User: What chemical problem does this site pose for a binder?

Reply: The target is a Streptomyces termitum protein annotated as polyketide cyclase / dehydrase and lipid transport. The site combines a helical stretch of leucines and alanines with a nearby loop, bordered by arginines and a lysine, so a binder meets greasy and positively charged surfaces side by side. All structures and changes in binding here are computed, with none measured.

User: Here are the target and the starting design, a helical minibinder of 85 residues.

Target: MTTTVVVERRIAASPGRVWESLTDLRRLPRLLTGVRRVEVLTEGGFAVGTRWRETRRLLGREATEEMTVTVCVPPERYATVAGTRGFRYDSEVTLRAEGPGACVLRASFTARPAPGRKPGPAARLLARAGARAVAKSLAKDLEDLAMAVESPF

Starting design: DDDDDEDDFVEILKEEFREFYQELSSKTKNSKKQDRMEKILNDFERDVDHAARNHGGASLMEELPEIAEEYVEKMKAVLEEDDEE

Predicted complex (target, then binder):
């Protein structure tokens, strides 16, 4: 069973400014209230192959995922992959300009279980509830980002 | 707070199970089956709320899948019974 969540938000800031904030990985814990820690594992700037560990609070616990950038088209698009045993998680962020001072940020998250498994009704219910929880977390991230980049100094 | 995330998940899970109940209840015209399914729904919601009050964090997230599996199977079993009674 594959579960996809999509959240969008219009941000009153240029794609470049939003991109700079999103990809400054070491600042994410200060920027996003849902992010507890970031440990950057690679050298250099944000690009394909960049890896970091990201620790979040979700559903009453801290969880750490190792993220890898698989697509990077500044300032418009990046994609990441993360994986734990038995699952693969794909994320994508796009920024579409709406004039010189605004953009629409679209964030998507897709969870894929191991091939060959057929989920029962209970697994589907839990996946749907989990997906809605993830959507809420993503919406909060986008709200935090918007407040940070829309604020004057 | 961290507890708000768990409360949200618990409420969302109850909403999803209610939708499952509504789907299965609509597949039968047998009013006794529908009444039993409604009781199962109420019992589910009570057990989930109880687990949330008595557990937190990892323990709660281990227990909720078991509760969901139990009640899904109970509800399916009611729908699949012969209508002779």
């Amino acid at each position: 069973m594959t579960t996809t969540v999509v959240v969008e938000r219009r941000i009153a800031a240029s794609p470049g400014r939003v991109w700079e904030s999103l990809t400054d990985l070491r600042r994410l814990p200060r920027l996003l209230t849902g992010v507890r820690r970031v440990e950057v594992l690679t050298e250099g700037g944000f690009a394909v192959g960049t890896r970091w560990r990201e620790t979040r609070r979700l559903l009453g616990r801290e969880a750490t995922e190792e993220m890898t950038v698989t697509v990077c088209v500044p300032p418009e698009r990046y994609a990441t992959v993360a994986g734990t045993r038995g699952f693969r998680y794909d994320s994508e962020v796009t920024l579409r300009a709406e004039g010189p001072g605004a953009c629409v940020l679209r964030a998507s998250f897709t969870a894929r279980p191991a091939p060959g498994r057929k989920p029962g009704p209970a697994a589907r219910l839990l996946a749907r509830a989990g997906a809605r929880a993830v959507a809420k977390s993503l919406a909060k991230d986008l709200e935090d980002l918007a407040m940070a980049v829309e604020s004057p100094f | 707070d961290d507890d708000d995330d768990e409360d949200d998940f618990v409420e969302i899970l109850k909403e999803e199970f209610r939708e499952f109940y509504q789907e299965l209840s609509s597949k039968t015209k047998n009013s006794k089956k529908q009444d039993r399914m409604e009781k199962i729904l109420n019992d589910f919601e009570r057990d989930v709320d109880h687990a949330a009050r008595n557990h937190g964090g990892a323990s709660l997230m281990e227990e909720l899948p078991e509760i969901a599996e139990e009640y899904v199977e109970k509800m399916k079993a009611v729908l699949e019974e012969d209508d002779e009674e």

The first candidate is Leu13Met, in the binder's first helix. How does it fare?

Reply: It ranks about level with the start, which remains the running best. Leu13 packs against target Leu126 and Ala129, while methionine reaches Leu125 and Leu126. One hydrophobic side chain seems able to stand in for the other.

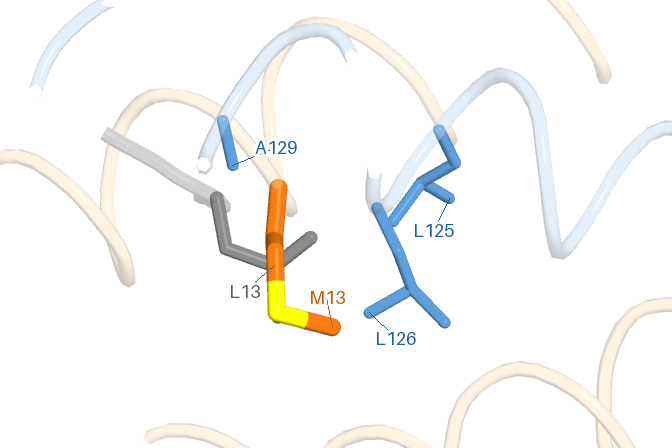
Leu13Met beside target Leu125, Leu126 and Ala129, with the old side chain gray, the new one orange and target residues blue. The close-ups each come from a single predicted structure, whose polar contacts are dashed; only those that persist from model to model count as bonds in the text.

User: What about Glu69Phe, in the third helix?

Reply: Computed binding is essentially unchanged. Both side chains rest on target Ala122, and the ring finds no additional partner.

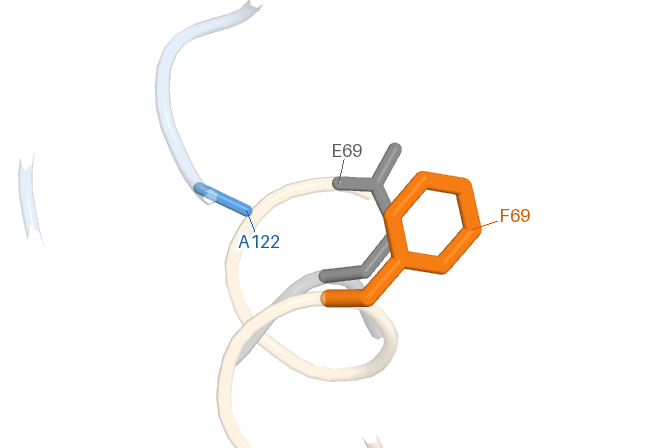
Glu69Phe next to target Ala122.

User: And reversing a first-helix charge with Glu6Arg?

Reply: The prediction hardly moves. Glutamate lies against Leu59 and Gly60 in the target's loop, and arginine keeps only Leu59. The sign of this charge appears to matter little.

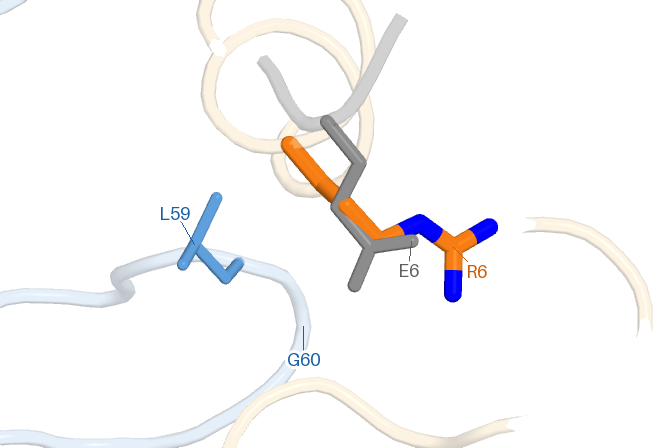
Glu6Arg with target Leu59 and Gly60.

User: How does Glu69Tyr do?

Reply: It ranks about the same too. Tyrosine keeps target Ala122 and adds Leu126, but binder Leu13 loses its hold on that leucine, so the changes may cancel.

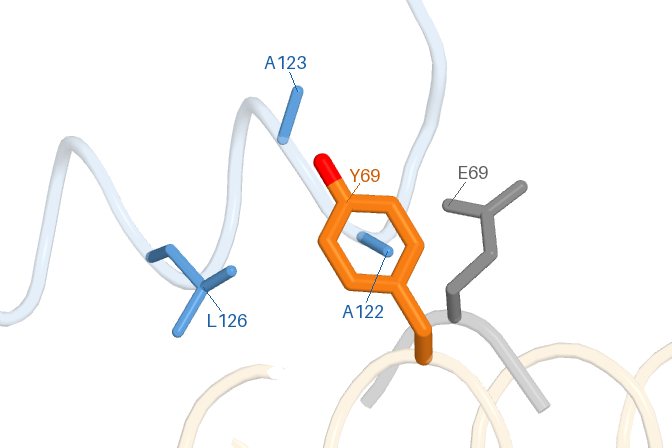
Glu69Tyr alongside target Ala122, Ala123 and Leu126.

User: What happens with Leu13Glu?

Reply: It is predicted to bind far worse. Where leucine touches target Leu126 and Ala129, the glutamate variant has no reliable placement to inspect. Since methionine is tolerated, the likely cost is putting a charge into a hydrophobic patch.

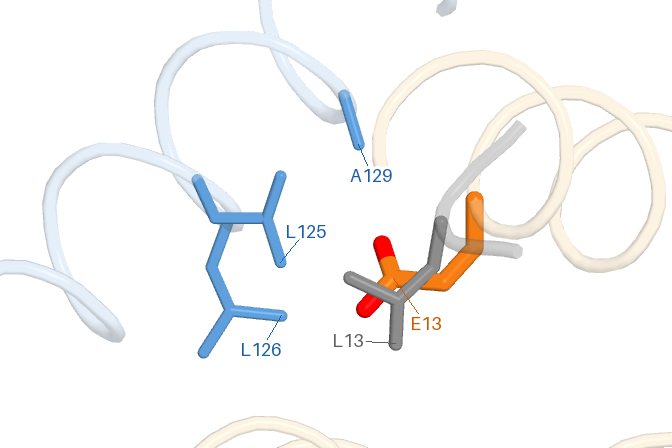
Leu13Glu with target Leu125, Leu126 and Ala129.

User: And Glu69Lys?

Reply: It comes out ahead in the prediction and becomes the running best. Lysine touches target Ala122 just as glutamate does, and binder Leu13 loosens from Leu126, so the contacts don't explain the gain. Removing the negative charge seems insufficient, because phenylalanine and tyrosine do that too.

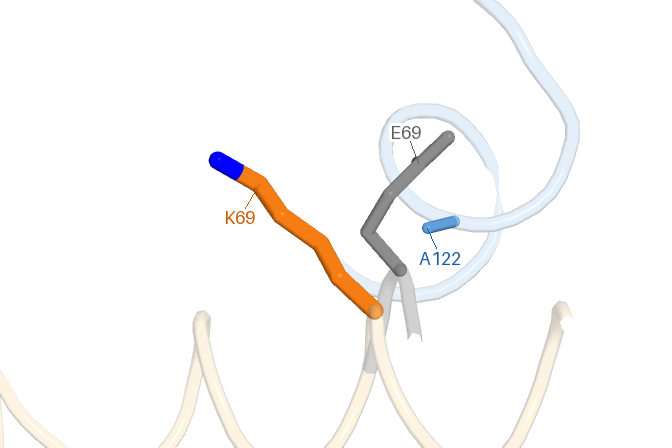
Glu69Lys beside target Ala122.

User: With Lys69 in place, what do Phe9Leu, Ile12Thr, Leu13Val and Lys76Glu do together?

Reply: Computed binding goes down. Position 9 goes from packing on target Leu59 and Ala129 to grazing Leu59, position 12 loses Ala133, and position 76 slackens against Pro121. Val13 does settle on Ala129, and binder Ala58 gains a backbone hydrogen bond to Leu59, but binder Phe20 and Lys69 lose contacts. Smaller side chains may fill the interface less well, though no single mutation can be blamed.

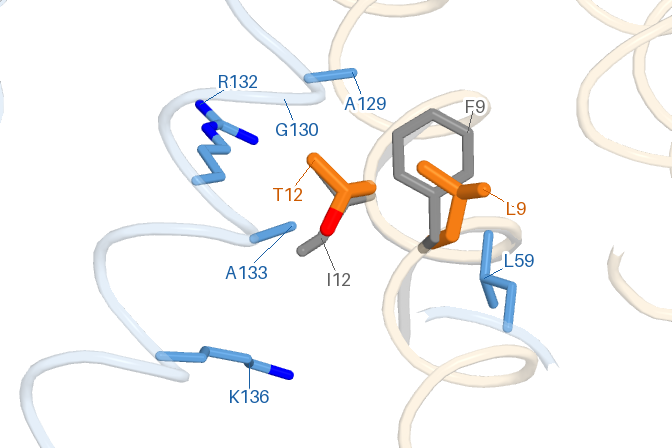
Ile12Thr and Phe9Leu amid target Leu59, Ala129, Gly130, Arg132, Ala133 and Lys136.

User: What about combining Glu6Arg, Phe9Met, Glu15Lys and Ala68Ser?

Reply: That candidate ranks far lower, with no dependable binding geometry. In the running best, Glu6 and Phe9 touch target Leu59, Phe9 also meets Ala129, Glu15 forms a salt bridge with Arg132, and Ala68 touches Leu126. Glu6Arg alone is neutral on the starting design, which points toward the other mutations or the combination.

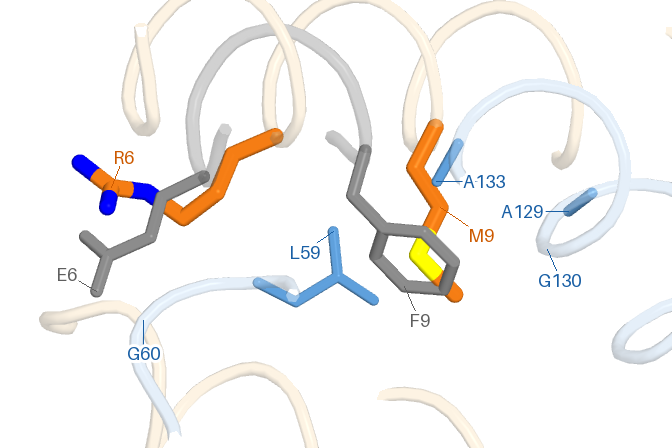
Phe9Met and Glu6Arg near target Leu59, Gly60, Ala129, Gly130 and Ala133.

User: How does Glu16Trp fare in the first helix?

Reply: It is predicted to impair binding severely. Glu16 fits against target Leu125, Arg128 and Ala129 and forms salt bridges with Arg128 and Arg132. The variant cannot be placed with confidence. Tryptophan cannot make those bridges and may be too bulky for the space.

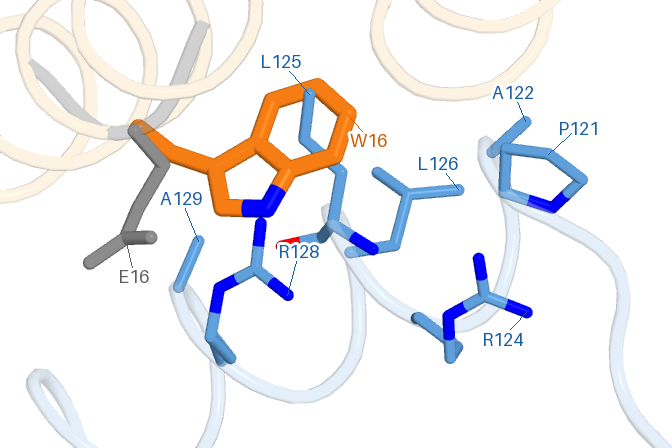
Glu16Trp laid onto the earlier design's pose, with target residues including Leu125, Arg128 and Ala129.

User: And Ile12Asp?

Reply: Computed binding goes up, making this the running best. Isoleucine packs on target Ala129, Arg132 and Ala133. Aspartate gives up Ala133 but adds a salt bridge to Arg132, plausibly a better match for this charged border. Binder Phe9 and Leu13 also gain packing, and Asp5 forms a hydrogen bond to the backbone of target Leu59.

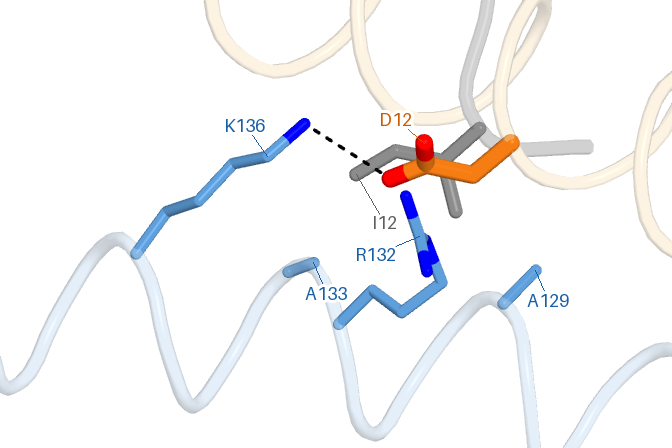
Ile12Asp facing target Ala129, Arg132, Ala133 and Lys136.

User: Does Phe20Trp, further along that helix, change anything?

Reply: The ranking stays about level, so Phe20 is kept. Either ring covers target Pro121 and Leu125, and the larger one reaches nothing new.

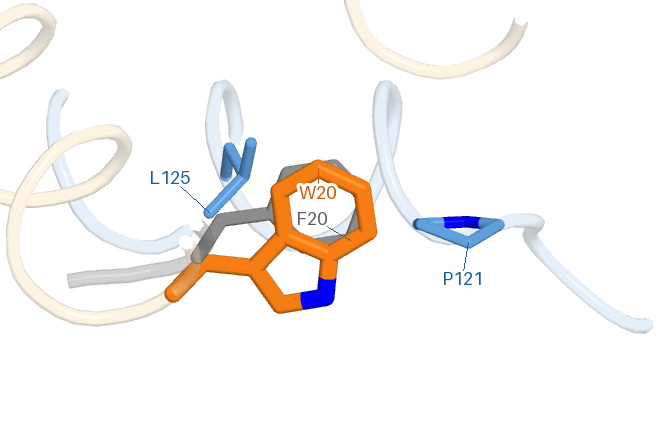
Phe20Trp against target Pro121 and Leu125.

User: What does Asp12Pro do?

Reply: It comes out behind in the prediction. Proline still touches target Ala129 and Arg132, but the salt bridge disappears, as does binder Asp5's hydrogen bond, although Phe9 gains Leu126. The lost charge pairing is a likely cause, and proline may also strain the helix.

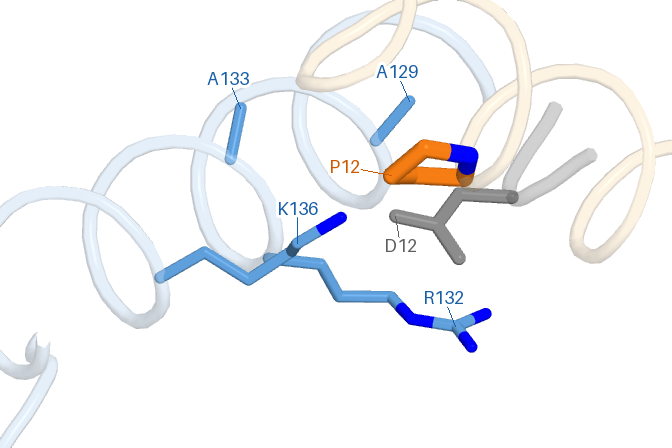
Asp12Pro with target Ala129, Arg132, Ala133 and Lys136.

User: And Ala68Thr, in the third helix?

Reply: It is predicted to bind better and is carried forward. Alanine touches target Leu126, whereas threonine meets Ala122. Binder Asp5 trades its hydrogen bond for a salt bridge with Lys136 and Asp8 gains packing on Arg132, while Asp12 and Phe17 lose some packing. The benefit may come from a small resettling of the whole interface.

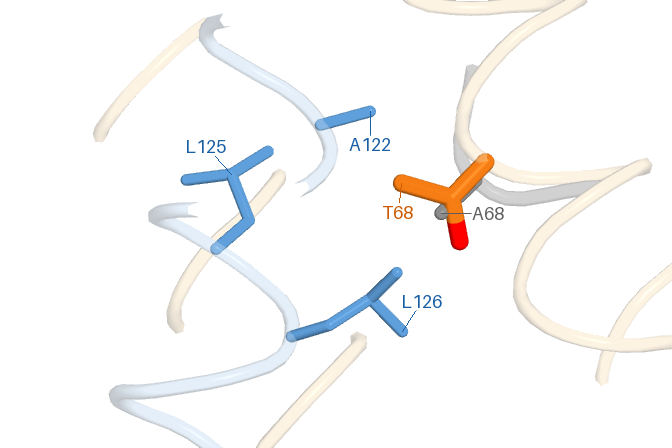
Ala68Thr near target Ala122, Leu125 and Leu126.

User: How about Met61Tyr, in the same helix?

Reply: Computed binding goes down sharply. Methionine spans target Leu59 and Arg61, and tyrosine retains only Leu59. A flexible chain may fit this spot better than a rigid ring, though one lost contact hardly explains so large a drop.

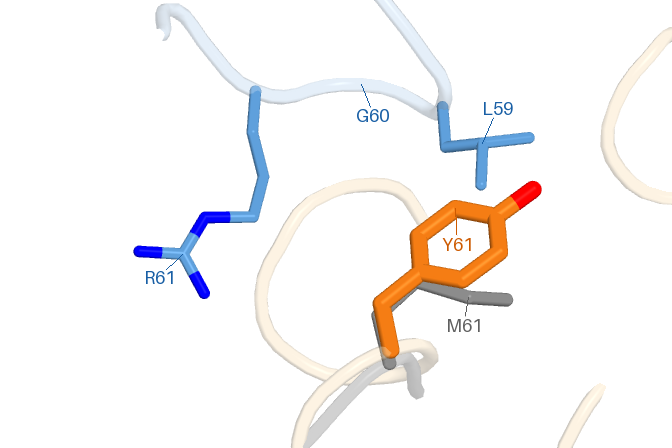
Met61Tyr beside target Leu59, Gly60 and Arg61.

User: What comes of Asp2Glu, Glu6Leu, Glu16Ala and Glu19Asp together?

Reply: They are predicted to improve binding, and all four join the running best. Position 2 goes from brushing target Arg57 to forming a salt bridge, and position 6 from a faint touch to packing on Leu59. Ala16 stays against Leu125 and Arg128 but gives up Ala129 and the bridge to Arg128. Position 19, previously without a steady contact, now supplies that bridge. Binder Phe17 and Thr68 also gain Leu125. The credit belongs to the set, but position 16 evidently need not be acidic in this context.

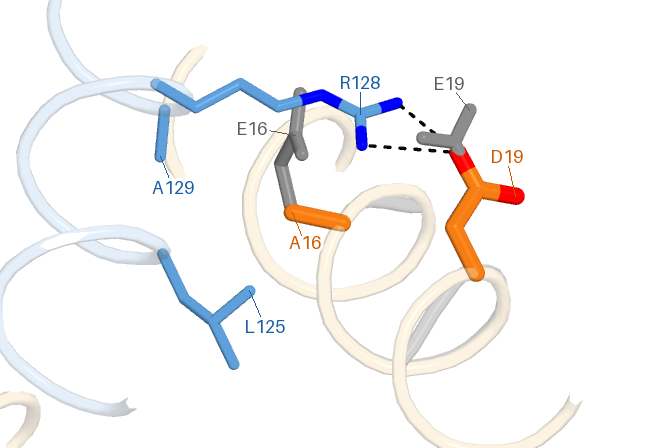
Glu16Ala and Glu19Asp with target Leu125, Arg128 and Ala129.

User: And Leu6Phe, Glu15His, Met61Phe and Leu64Lys?

Reply: This candidate ranks lower. Phe6 only skims target Leu59, and Phe61 loses Leu59 and merely brushes Arg61 and Leu126. Position 15 stays marginal at Arg128, while position 64 loses its faint touch on Leu126. Binder Phe9, Pro65 and Thr68 shed leucine contacts too. The loss at 61 echoes the tyrosine result, but the cause isn't isolated.

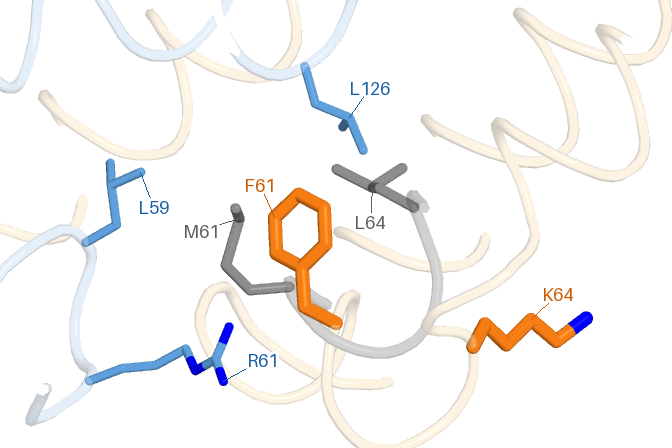
Met61Phe and Leu64Lys near target Leu59, Arg61 and Leu126.

User: What about Leu6Ile, Ala16Gly, Lys69Gln and Val72Lys?

Reply: The candidate comes out far behind in the prediction. Ile6 keeps target Leu59, and Gln69 and Lys72 add hydrogen bonds to the backbone at Ala122 and Pro121, respectively. However, Gly16 loosens from Leu125 and Arg128, binder Phe20 loses Pro121 and Leu125, and Thr68 loses Leu126. The new bonds apparently cannot repay the lost packing, and glycine may weaken the helix, though the effects can't be separated.

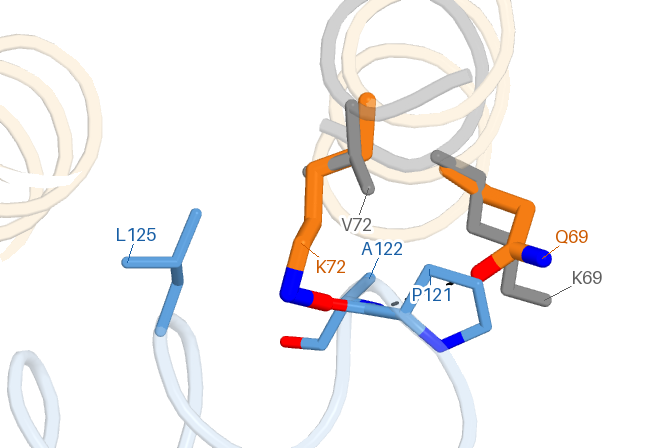
Val72Lys and Lys69Gln beside target Pro121, Ala122 and Leu125.

User: Which design is best overall?

Reply: The one carrying Asp2Glu, Glu6Leu, Ile12Asp, Glu16Ala, Glu19Asp, Ala68Thr and Glu69Lys. It ranks far higher than the start, and its interface is predicted with confidence.

Final design: DEDDDLDDFVEDLKEAFRDFYQELSSKTKNSKKQDRMEKILNDFERDVDHAARNHGGASLMEELPEITKEYVEKMKAVLEEDDEE

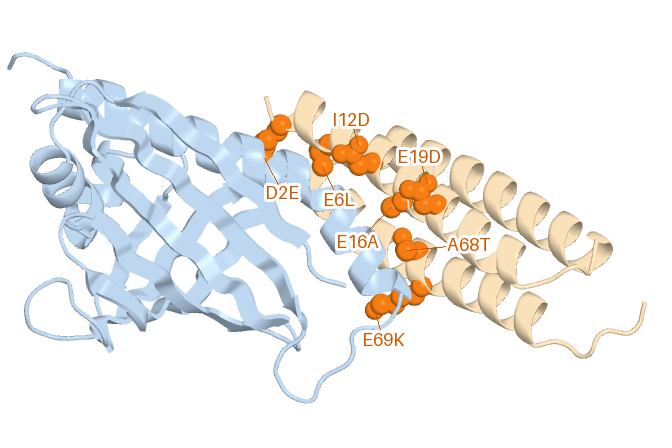
The final complex, with the target pale blue, the binder pale orange and side chains that differ from the start as orange spheres.

User: So what does this target want from a binder?

Reply: The predictions favor a hydrophobic center with an acidic border. In the center, binder Phe9, Leu13, Phe17 and Phe20 cover the target helix from Pro121 to Gly130, supported by Pro65, Thr68 and Val72. Methionine also serves at 13, and tryptophan at 20. Leu6, Phe9 and the flexible Met61 gather around target Leu59.

Along the border, binder Glu2 pairs with target Arg57, Asp5 and Asp8 with Lys136, Asp8 and Asp12 with Arg132, and Asp19 with Arg128. Of these positions, only 12 has its acid supported by single mutations. Alanine fits at 16 with Asp19 nearby, and lysine is favored at 69 for reasons the contacts leave open.

The predictions argue against a negative charge at 13, proline at 12, tryptophan at 16 and tyrosine at 61. More tentatively, they also discourage trading central hydrophobic packing for polar contacts.